# A nanobody against a carboxymuconolactone decarboxylase family protein

The target is a bacterial protein of the carboxymuconolactone decarboxylase family. The nanobody's site on it combines helix and loop residues near the N-terminus with parts of later helices and the C-terminal end.

Target sequence: MSKTENGEKILSILNPGAAEQVKALLNDIAPDFAKIFVEFPFGTIYARENLDLRSREIATLAALVTKGTAPGEIKTHIVCALNAGLTREEIVEIIMQMAVYAGFPEAISGLALAKEVFTELDAQ

Starting nanobody: EVQLVESGGGQVETGGSLRLSCQASGSTSDLKAMAWFRQRPGKEREFVATIQLNTGIRTYGSSVKGRFTISRDNAKSTVYLQMNSLKPEDTAVYYCYAASLDDASWGQGTQVTVSS

A model of the two together, with the target as the first chain:
Amino acid sequence: MSKTENGEKILSILNPGAAEQVKALLNDIAPDFAKIFVEFPFGTIYARENLDLRSREIATLAALVTKGTAPGEIKTHIVCALNAGLTREEIVEIIMQMAVYAGFPEAISGLALAKEVFTELDAQ
Amino acid sequence: EVQLVESGGGQVETGGSLRLSCQASGSTSDLKAMAWFRQRPGKEREFVATIQLNTGIRTYGSSVKGRFTISRDNAKSTVYLQMNSLKPEDTAVYYCYAASLDDASWGQGTQVTVSS
């Protein structure tokens, strides 16, 4: 299976439609970026077998909440975490843990974003 | 390893409705997601809708959100696409897609034609 095919498969499980969204947003100025978005993070890194998708999303959430600079990506990866098999309670615990290692402002911001995601999913 | 059979395509007038079905068979216990894609005439294949089979989280392409609804049966082996308020731009071959961690499968497609 090619990097593109693996990336599409993993994205369909974790974040369906993400590649189309990136393409629609950025194809006018970065025409290859949607392909890179599929092939590298998902088709290359996430496709490696020695760490499962659940564990990868835990690590990704920890990194994104700690950085705090990409709220859209935090929300995206909360959905990915749910689809990788984490519970809402586990996601809250991961973000709360960042109060110890990143700071209370980062954890509070992450929790507010998680609440937004859960509210949006409940409205489906 | 998983076989997908679409049904429910056909011809309908603008503003009408159709319901597509996709039945999965074979090694279905490991499936994580089922989705609909479409290929409009002269266009590349595009995402329409998906449902994650464990969480029930549904996602839609921007052009169909609010008009199309993906759903599944209790056994999680069949997914449906309810297409309402159809437009001529929705004319396409609609493909079912299913993914597990190890593999992905495509259906053969079903034609939907929306006449003015």

The structures here are predicted, and every verdict on binding is computed from their interfaces rather than measured. Residues are numbered sequentially along each chain, not by an antibody scheme. All mutations are in the nanobody, and each variant is compared with its parent sequence, the best design so far.

## CDR3 and its partners in CDR1 and CDR2

What does Leu101→Val do in CDR3?

Prediction: The ranking is about the same. Both residues hydrogen-bond to target Lys9 through the backbone, a contact that does not require the longer side chain. Leucine stays.

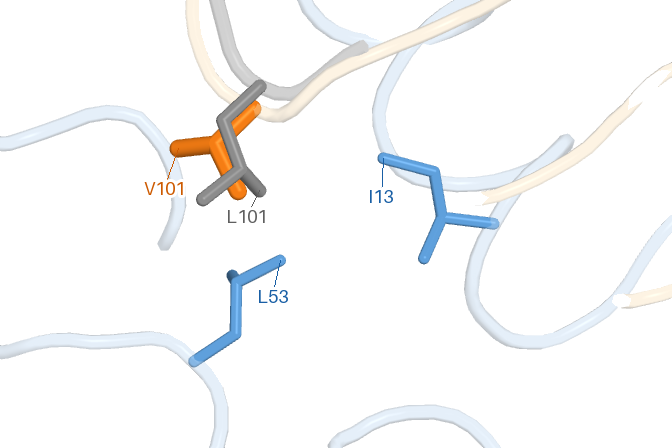
Leu101→Val, with the old side chain in gray, the new one in orange, and target Ile13 and Leu53 in blue. Dashes in these pictures mark polar contacts in a single prediction; the text goes by what most predictions agree on, which may be fewer bonds.

How does Gln52→Asp + Leu101→Arg + Ala104→His fare?

Prediction: It ranks far worse. In the parent sequence, Gln52 hydrogen-bonds to the backbone of target Asn83, while Leu101 and Ala104 meet target Lys9. The variant cannot be placed reliably on the target, so no single mutation can be blamed.

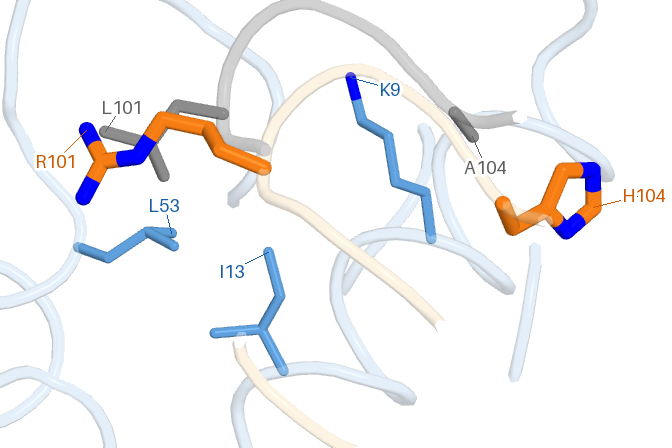
Leu101→Arg + Ala104→His beside target Lys9, Ile13 and Leu53.

What follows from Ile57→Val + Tyr97→Arg + Ala99→Gln?

Prediction: The modelled interface deteriorates sharply. Ile57 originally rests against target Leu82 and Leu121, Tyr97 against target Ser12, and Ala99 against target Ile13. With all three changed, no dependable binding arrangement emerges.

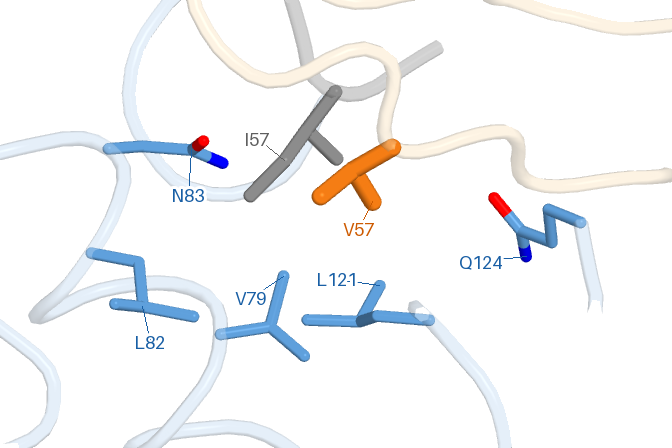
Ile57→Val among target Val79, Leu82, Asn83 and Leu121.

What about Tyr97→Leu alone?

Prediction: It is expected to reduce affinity greatly. Replacing the tyrosine that lies against target Ser12 is enough to make the nanobody's placement uncertain. Leucine has neither a flat ring nor a hydroxyl, which suggests that hydrophobicity alone is insufficient here.

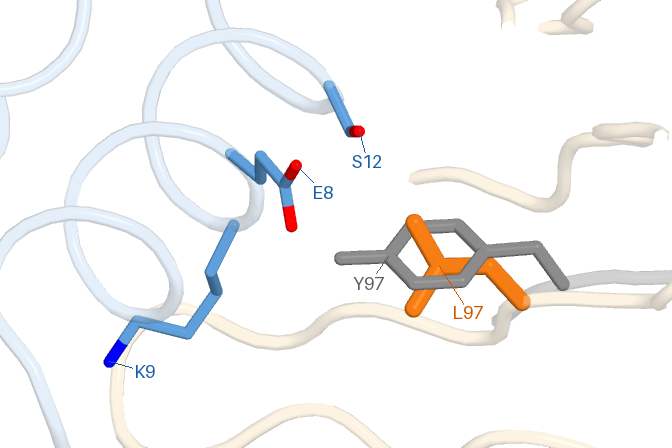
Tyr97→Leu facing target Glu8, Lys9 and Ser12.

How does Ala33→Val + Thr55→Asn + Asp102→Lys, spanning all three CDRs, compare?

Prediction: It ranks better and becomes the parent sequence. Val33 keeps alanine's contact with target Ile13. Asn55 preserves threonine's hydrogen bond to target Asn83 and also reaches the backbone of target Leu82. Lys102 makes a backbone hydrogen bond to target Lys9, which aspartate only grazed.

Elsewhere, Tyr97 gains a hydrogen bond to target Ser12, and Gln52 moves its bond from the target backbone at Asn83 to that at Ile13. The richer polar network may explain the gain, but the credit cannot be divided among the mutations.

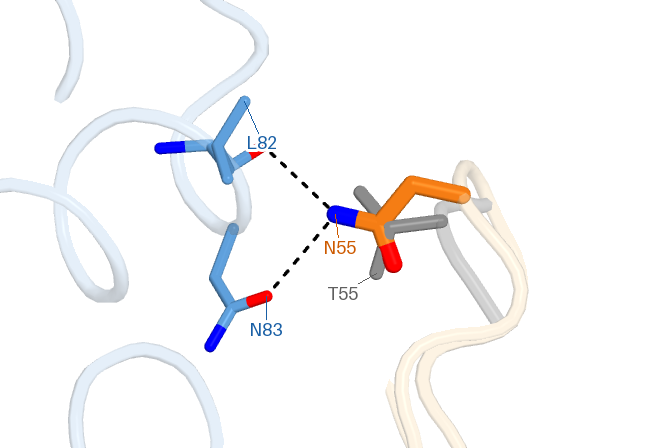
Thr55→Asn next to target Leu82 and Asn83.

What is the effect of Gln52→Phe + Ser100→Asp + Lys102→Asp?

Prediction: The combination is expected to hurt considerably. Phe52 touches target Ile13, Leu14, Pro16 and Asn83 but cannot supply glutamine's hydrogen bond. Asp100 stays peripheral, and Asp102 keeps the backbone bond to target Lys9. Nanobody Thr59 and Ala99 lose their packing against target Pro16 and Ile13, respectively, perhaps because the ring crowds the interface.

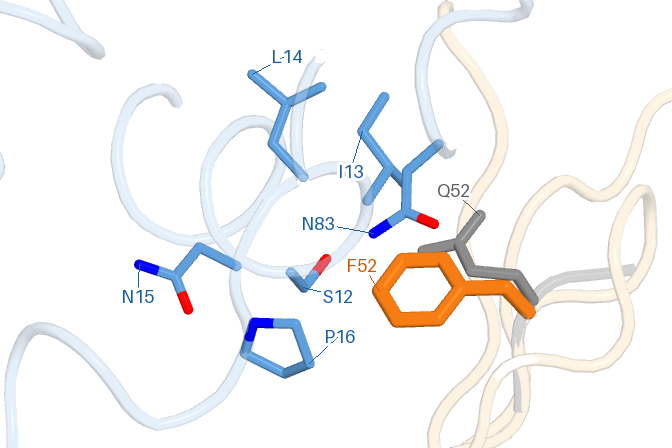
Gln52→Phe with target Ile13, Leu14, Pro16 and Asn83.

And Ser100→Asp by itself?

Prediction: The ranking hardly moves, and serine stays. Either residue only skims target Lys9 and Ile13. The previous loss therefore probably involves position 52, position 102 or the combination.

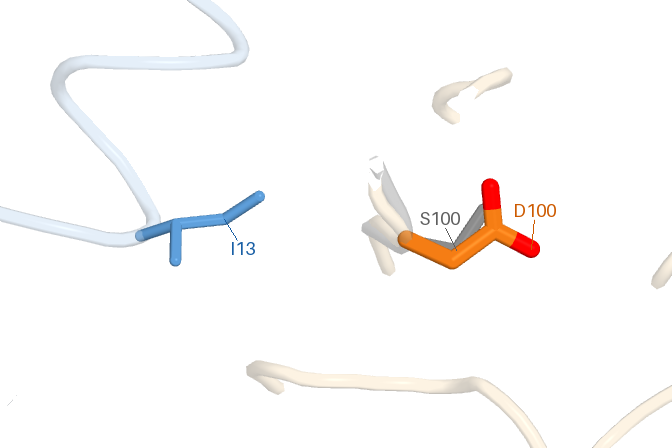
Ser100→Asp near target Ile13.

Where does Arg58→Asn + Tyr97→Arg + Ser100→Tyr rank?

Prediction: Far worse than the parent sequence. There, Arg58 has a backbone hydrogen bond to target Gln124, Tyr97 bonds to target Ser12, and Ser100 is marginal. The variant gives no trustworthy complex. Losing Tyr97 is a plausible cause, given the leucine result, but is not isolated here.

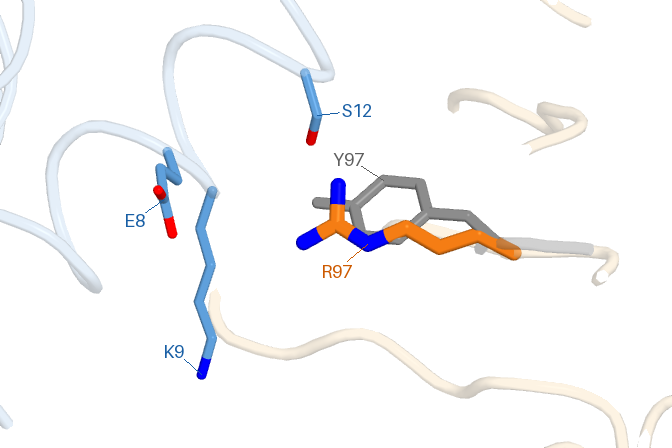
Tyr97→Arg opposite target Glu8, Lys9 and Ser12.

## CDR2 and the CDR3 rim

What happens with Gln52→Asn?

Prediction: The modelled interface improves, and Asn52 is carried forward. The amide, now one methylene closer to its own backbone, hydrogen-bonds to target Asn83 instead of the backbone of target Ile13. The shorter reach seems to fit this space better while keeping the same polar chemistry.

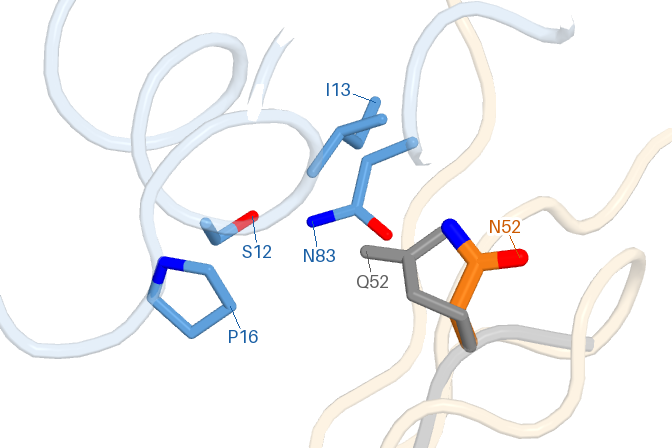
Gln52→Asn amid target Ser12, Ile13, Pro16 and Asn83.

How does the design respond to Ala104→Asp?

Prediction: It ranks about level, so alanine stays. Both side chains lie against target Lys9. Opposite charges might attract, but no salt bridge appears.

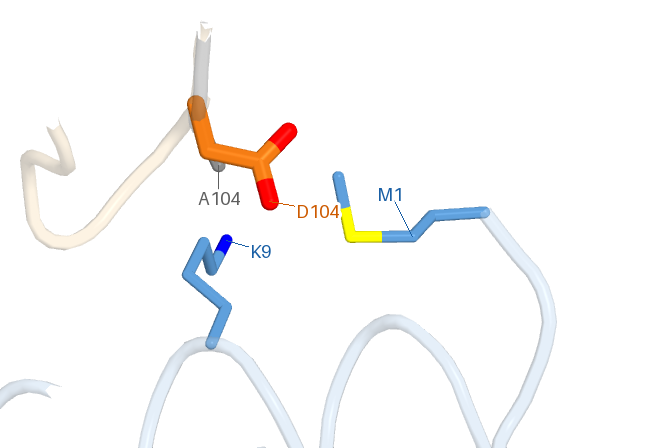
Ala104→Asp beside target Met1 and Lys9.

What does Asp103→Phe do next door?

Prediction: It is expected neither to help nor to hurt, and is not adopted. Acid and aromatic ring alike only brush target Met1 and Lys9, probably too lightly for their chemistry to matter.

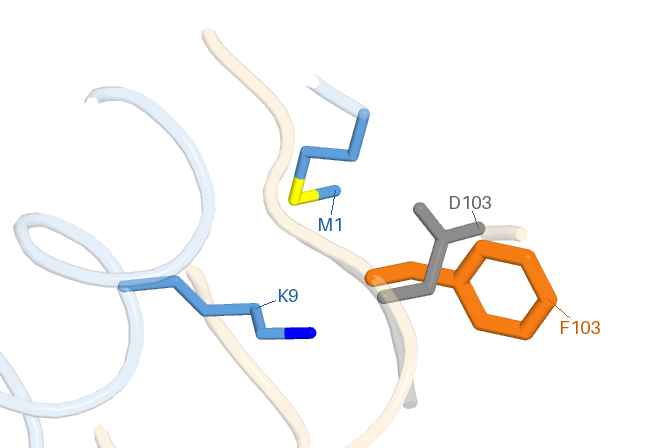
Asp103→Phe near target Met1 and Lys9.

How does Ile57→Thr fare in CDR2?

Prediction: A large drop in affinity is expected. Threonine gives up isoleucine's packing against target Leu82 and Leu121 and merely grazes target Asn83. Hydrogen bonds from nanobody Asn52, Asn55 and Arg58 to target Asn83, Leu82 and Gln124, respectively, also disappear. Isoleucine's hydrophobic contact appears to hold the surrounding loop in place.

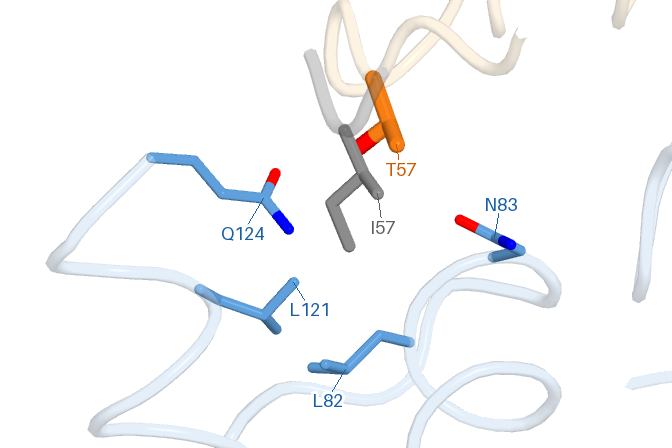
Ile57→Thr with target Leu82, Asn83, Leu121 and Gln124.

What does Leu101→Val do in the current parent sequence?

Prediction: The ranking is essentially unchanged, and leucine remains. Valine keeps the backbone bond to target Lys9 but loses the contact leucine now makes with target Leu53, which thus seems dispensable. Nanobody Asn52 shifts its hydrogen bond to the backbone of target Asn83.

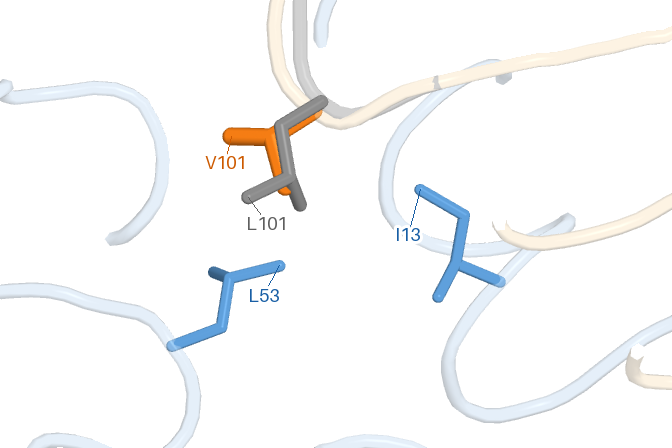
Leu101→Val alongside target Ile13 and Leu53.

## Around target Pro16 and Leu82

What comes of Thr50→Ser in CDR2?

Prediction: It is expected to enhance affinity, and joins the parent sequence. Both residues sit against target Pro16, so the contacts do not explain the gain. Removing a methyl group may ease a tight fit.

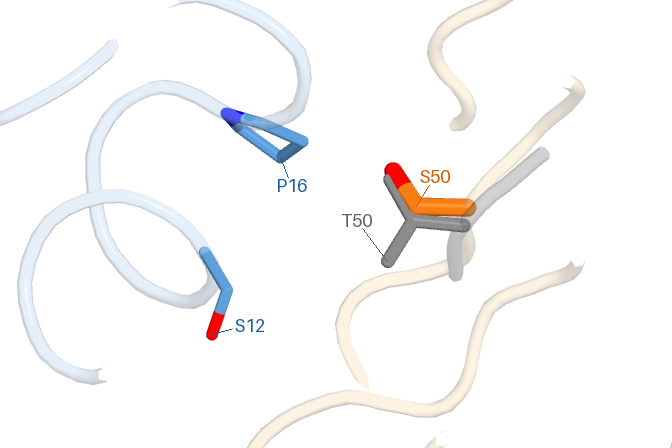
Thr50→Ser next to target Ser12 and Pro16.

How does Ser50→Tyr + Ile57→Phe + Ser100→Ala compare?

Prediction: It ranks far worse. Tyr50 keeps contact with target Pro16, reaches target Ser12 and hydrogen-bonds to the backbone of target Ile13. Phe57 holds target Leu82 but not Leu121, and nanobody Arg58 loses its backbone bond to target Gln124. Ala100 remains marginal. The added rings may together displace CDR2.

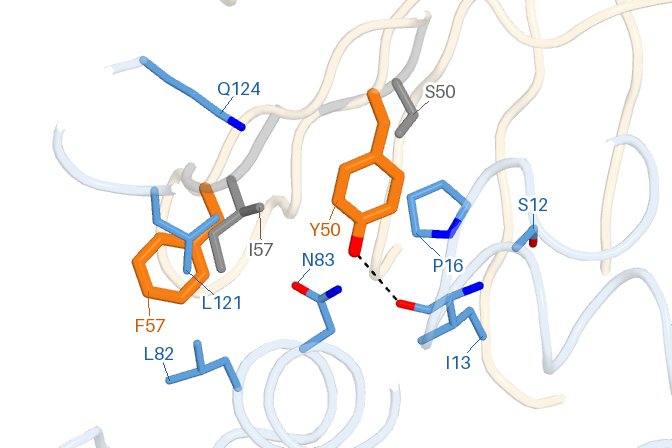
Ser50→Tyr + Ile57→Phe with target Ser12, Ile13, Pro16, Leu82 and Leu121.

What about Ser50→Tyr + Thr59→Ser + Leu101→Asp?

Prediction: The modelled interface deteriorates greatly. Tyr50 adds packing against target Ser12 and Ile13, and bonds to target Asn83 and the Ile13 backbone. However, Ser59 nearly lets go of target Pro16, Asp101 loses target Leu53, and the nanobody's framework residues Phe37 and Phe47 lose target Glu20. New contacts around a bulky residue may come at the cost of fit elsewhere, though tyrosine's share is not isolated.

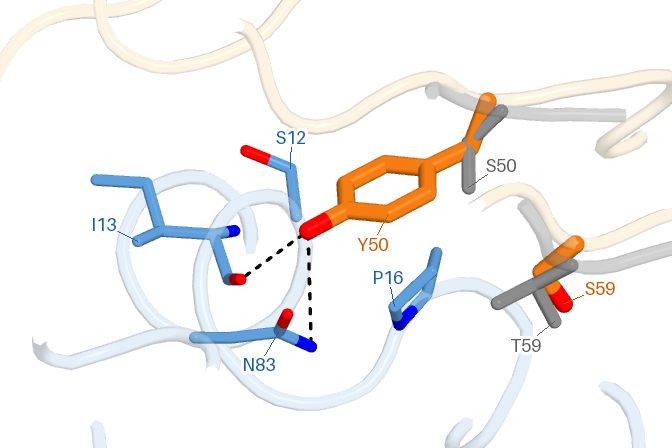
Ser50→Tyr + Thr59→Ser facing target Ser12, Ile13, Pro16 and Asn83.

What results from Thr59→Asn + Tyr97→Leu + Leu101→Val?

Prediction: This is expected to hurt severely. Asn59 still meets target Pro16, and Val101 keeps its backbone bond to target Lys9, but Leu97 loses tyrosine's hydrogen bond and close packing with target Ser12. Nanobody Phe37 also parts from target Glu20, and Arg58 loses its backbone bond to target Gln124. The earlier single mutations make Tyr97→Leu the likeliest cause.

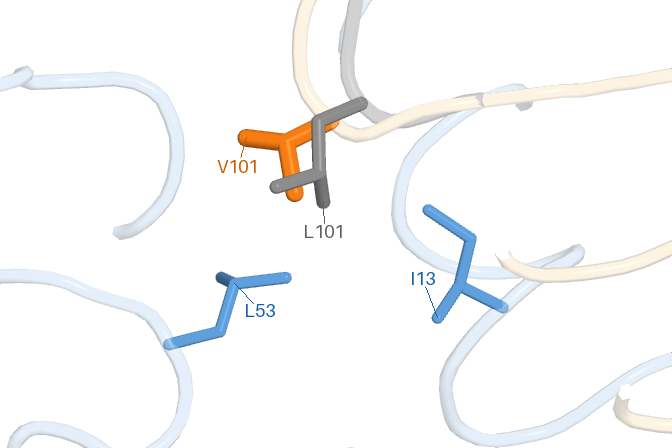
Leu101→Val near target Ile13 and Leu53.

What does Ile57→Phe do alone?

Prediction: It ranks worse, and isoleucine stays. The ring still contacts target Leu82 and Leu121, but nanobody Arg58 loses its backbone bond to target Gln124, and Asn52 switches to the backbone of target Asn83. Shape apparently matters here as well as hydrophobicity.

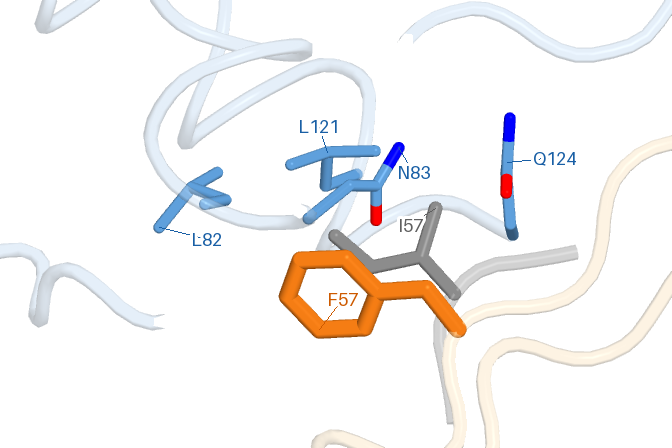
Ile57→Phe among target Leu82, Asn83, Leu121 and Gln124.

## The whole interface

The best design carries Ala33→Val + Thr50→Ser + Gln52→Asn + Thr55→Asn + Asp102→Lys. It ranks far better than the start, and its interface is predicted with confidence.

Final nanobody: EVQLVESGGGQVETGGSLRLSCQASGSTSDLKVMAWFRQRPGKEREFVASINLNNGIRTYGSSVKGRFTISRDNAKSTVYLQMNSLKPEDTAVYYCYAASLKDASWGQGTQVTVSS

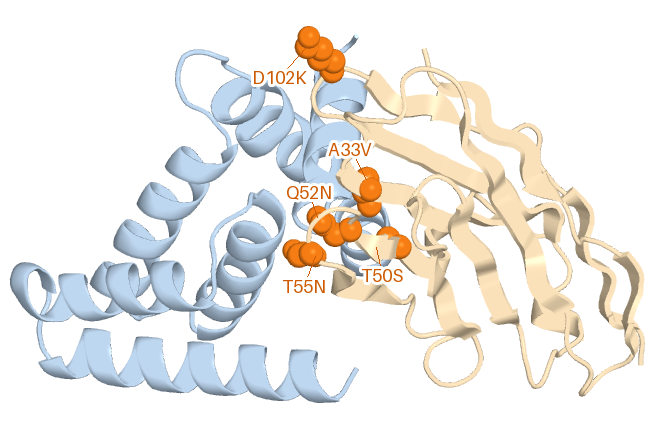
The final complex, with the target in pale blue, the nanobody in pale orange and the side chains that differ from the start as orange spheres.

The predictions favor a nanobody anchored by Tyr97, whose ring and hydroxyl suit target Ser12, and Ile57, whose branched hydrophobic side chain fits target Leu82 and Leu121. Around these, they favor a small serine at 50 against target Pro16 and a short amide at 52 beside target Asn83. Asn55, which bonds to target Leu82 and Asn83, is supported only as a group with Val33 and Lys102.

The best model also keeps framework Phe37 and Phe47 against target Glu20, Thr59 against target Pro16, and backbone hydrogen bonds to target Lys9 and Gln124. The single mutations tried at nanobody positions 100, 101, 103 and 104 make little difference. The predictions argue against replacing Tyr97 or making position 57 polar or aromatic. They also disfavor large rings at 50 and 52, although that evidence comes only from combined mutations.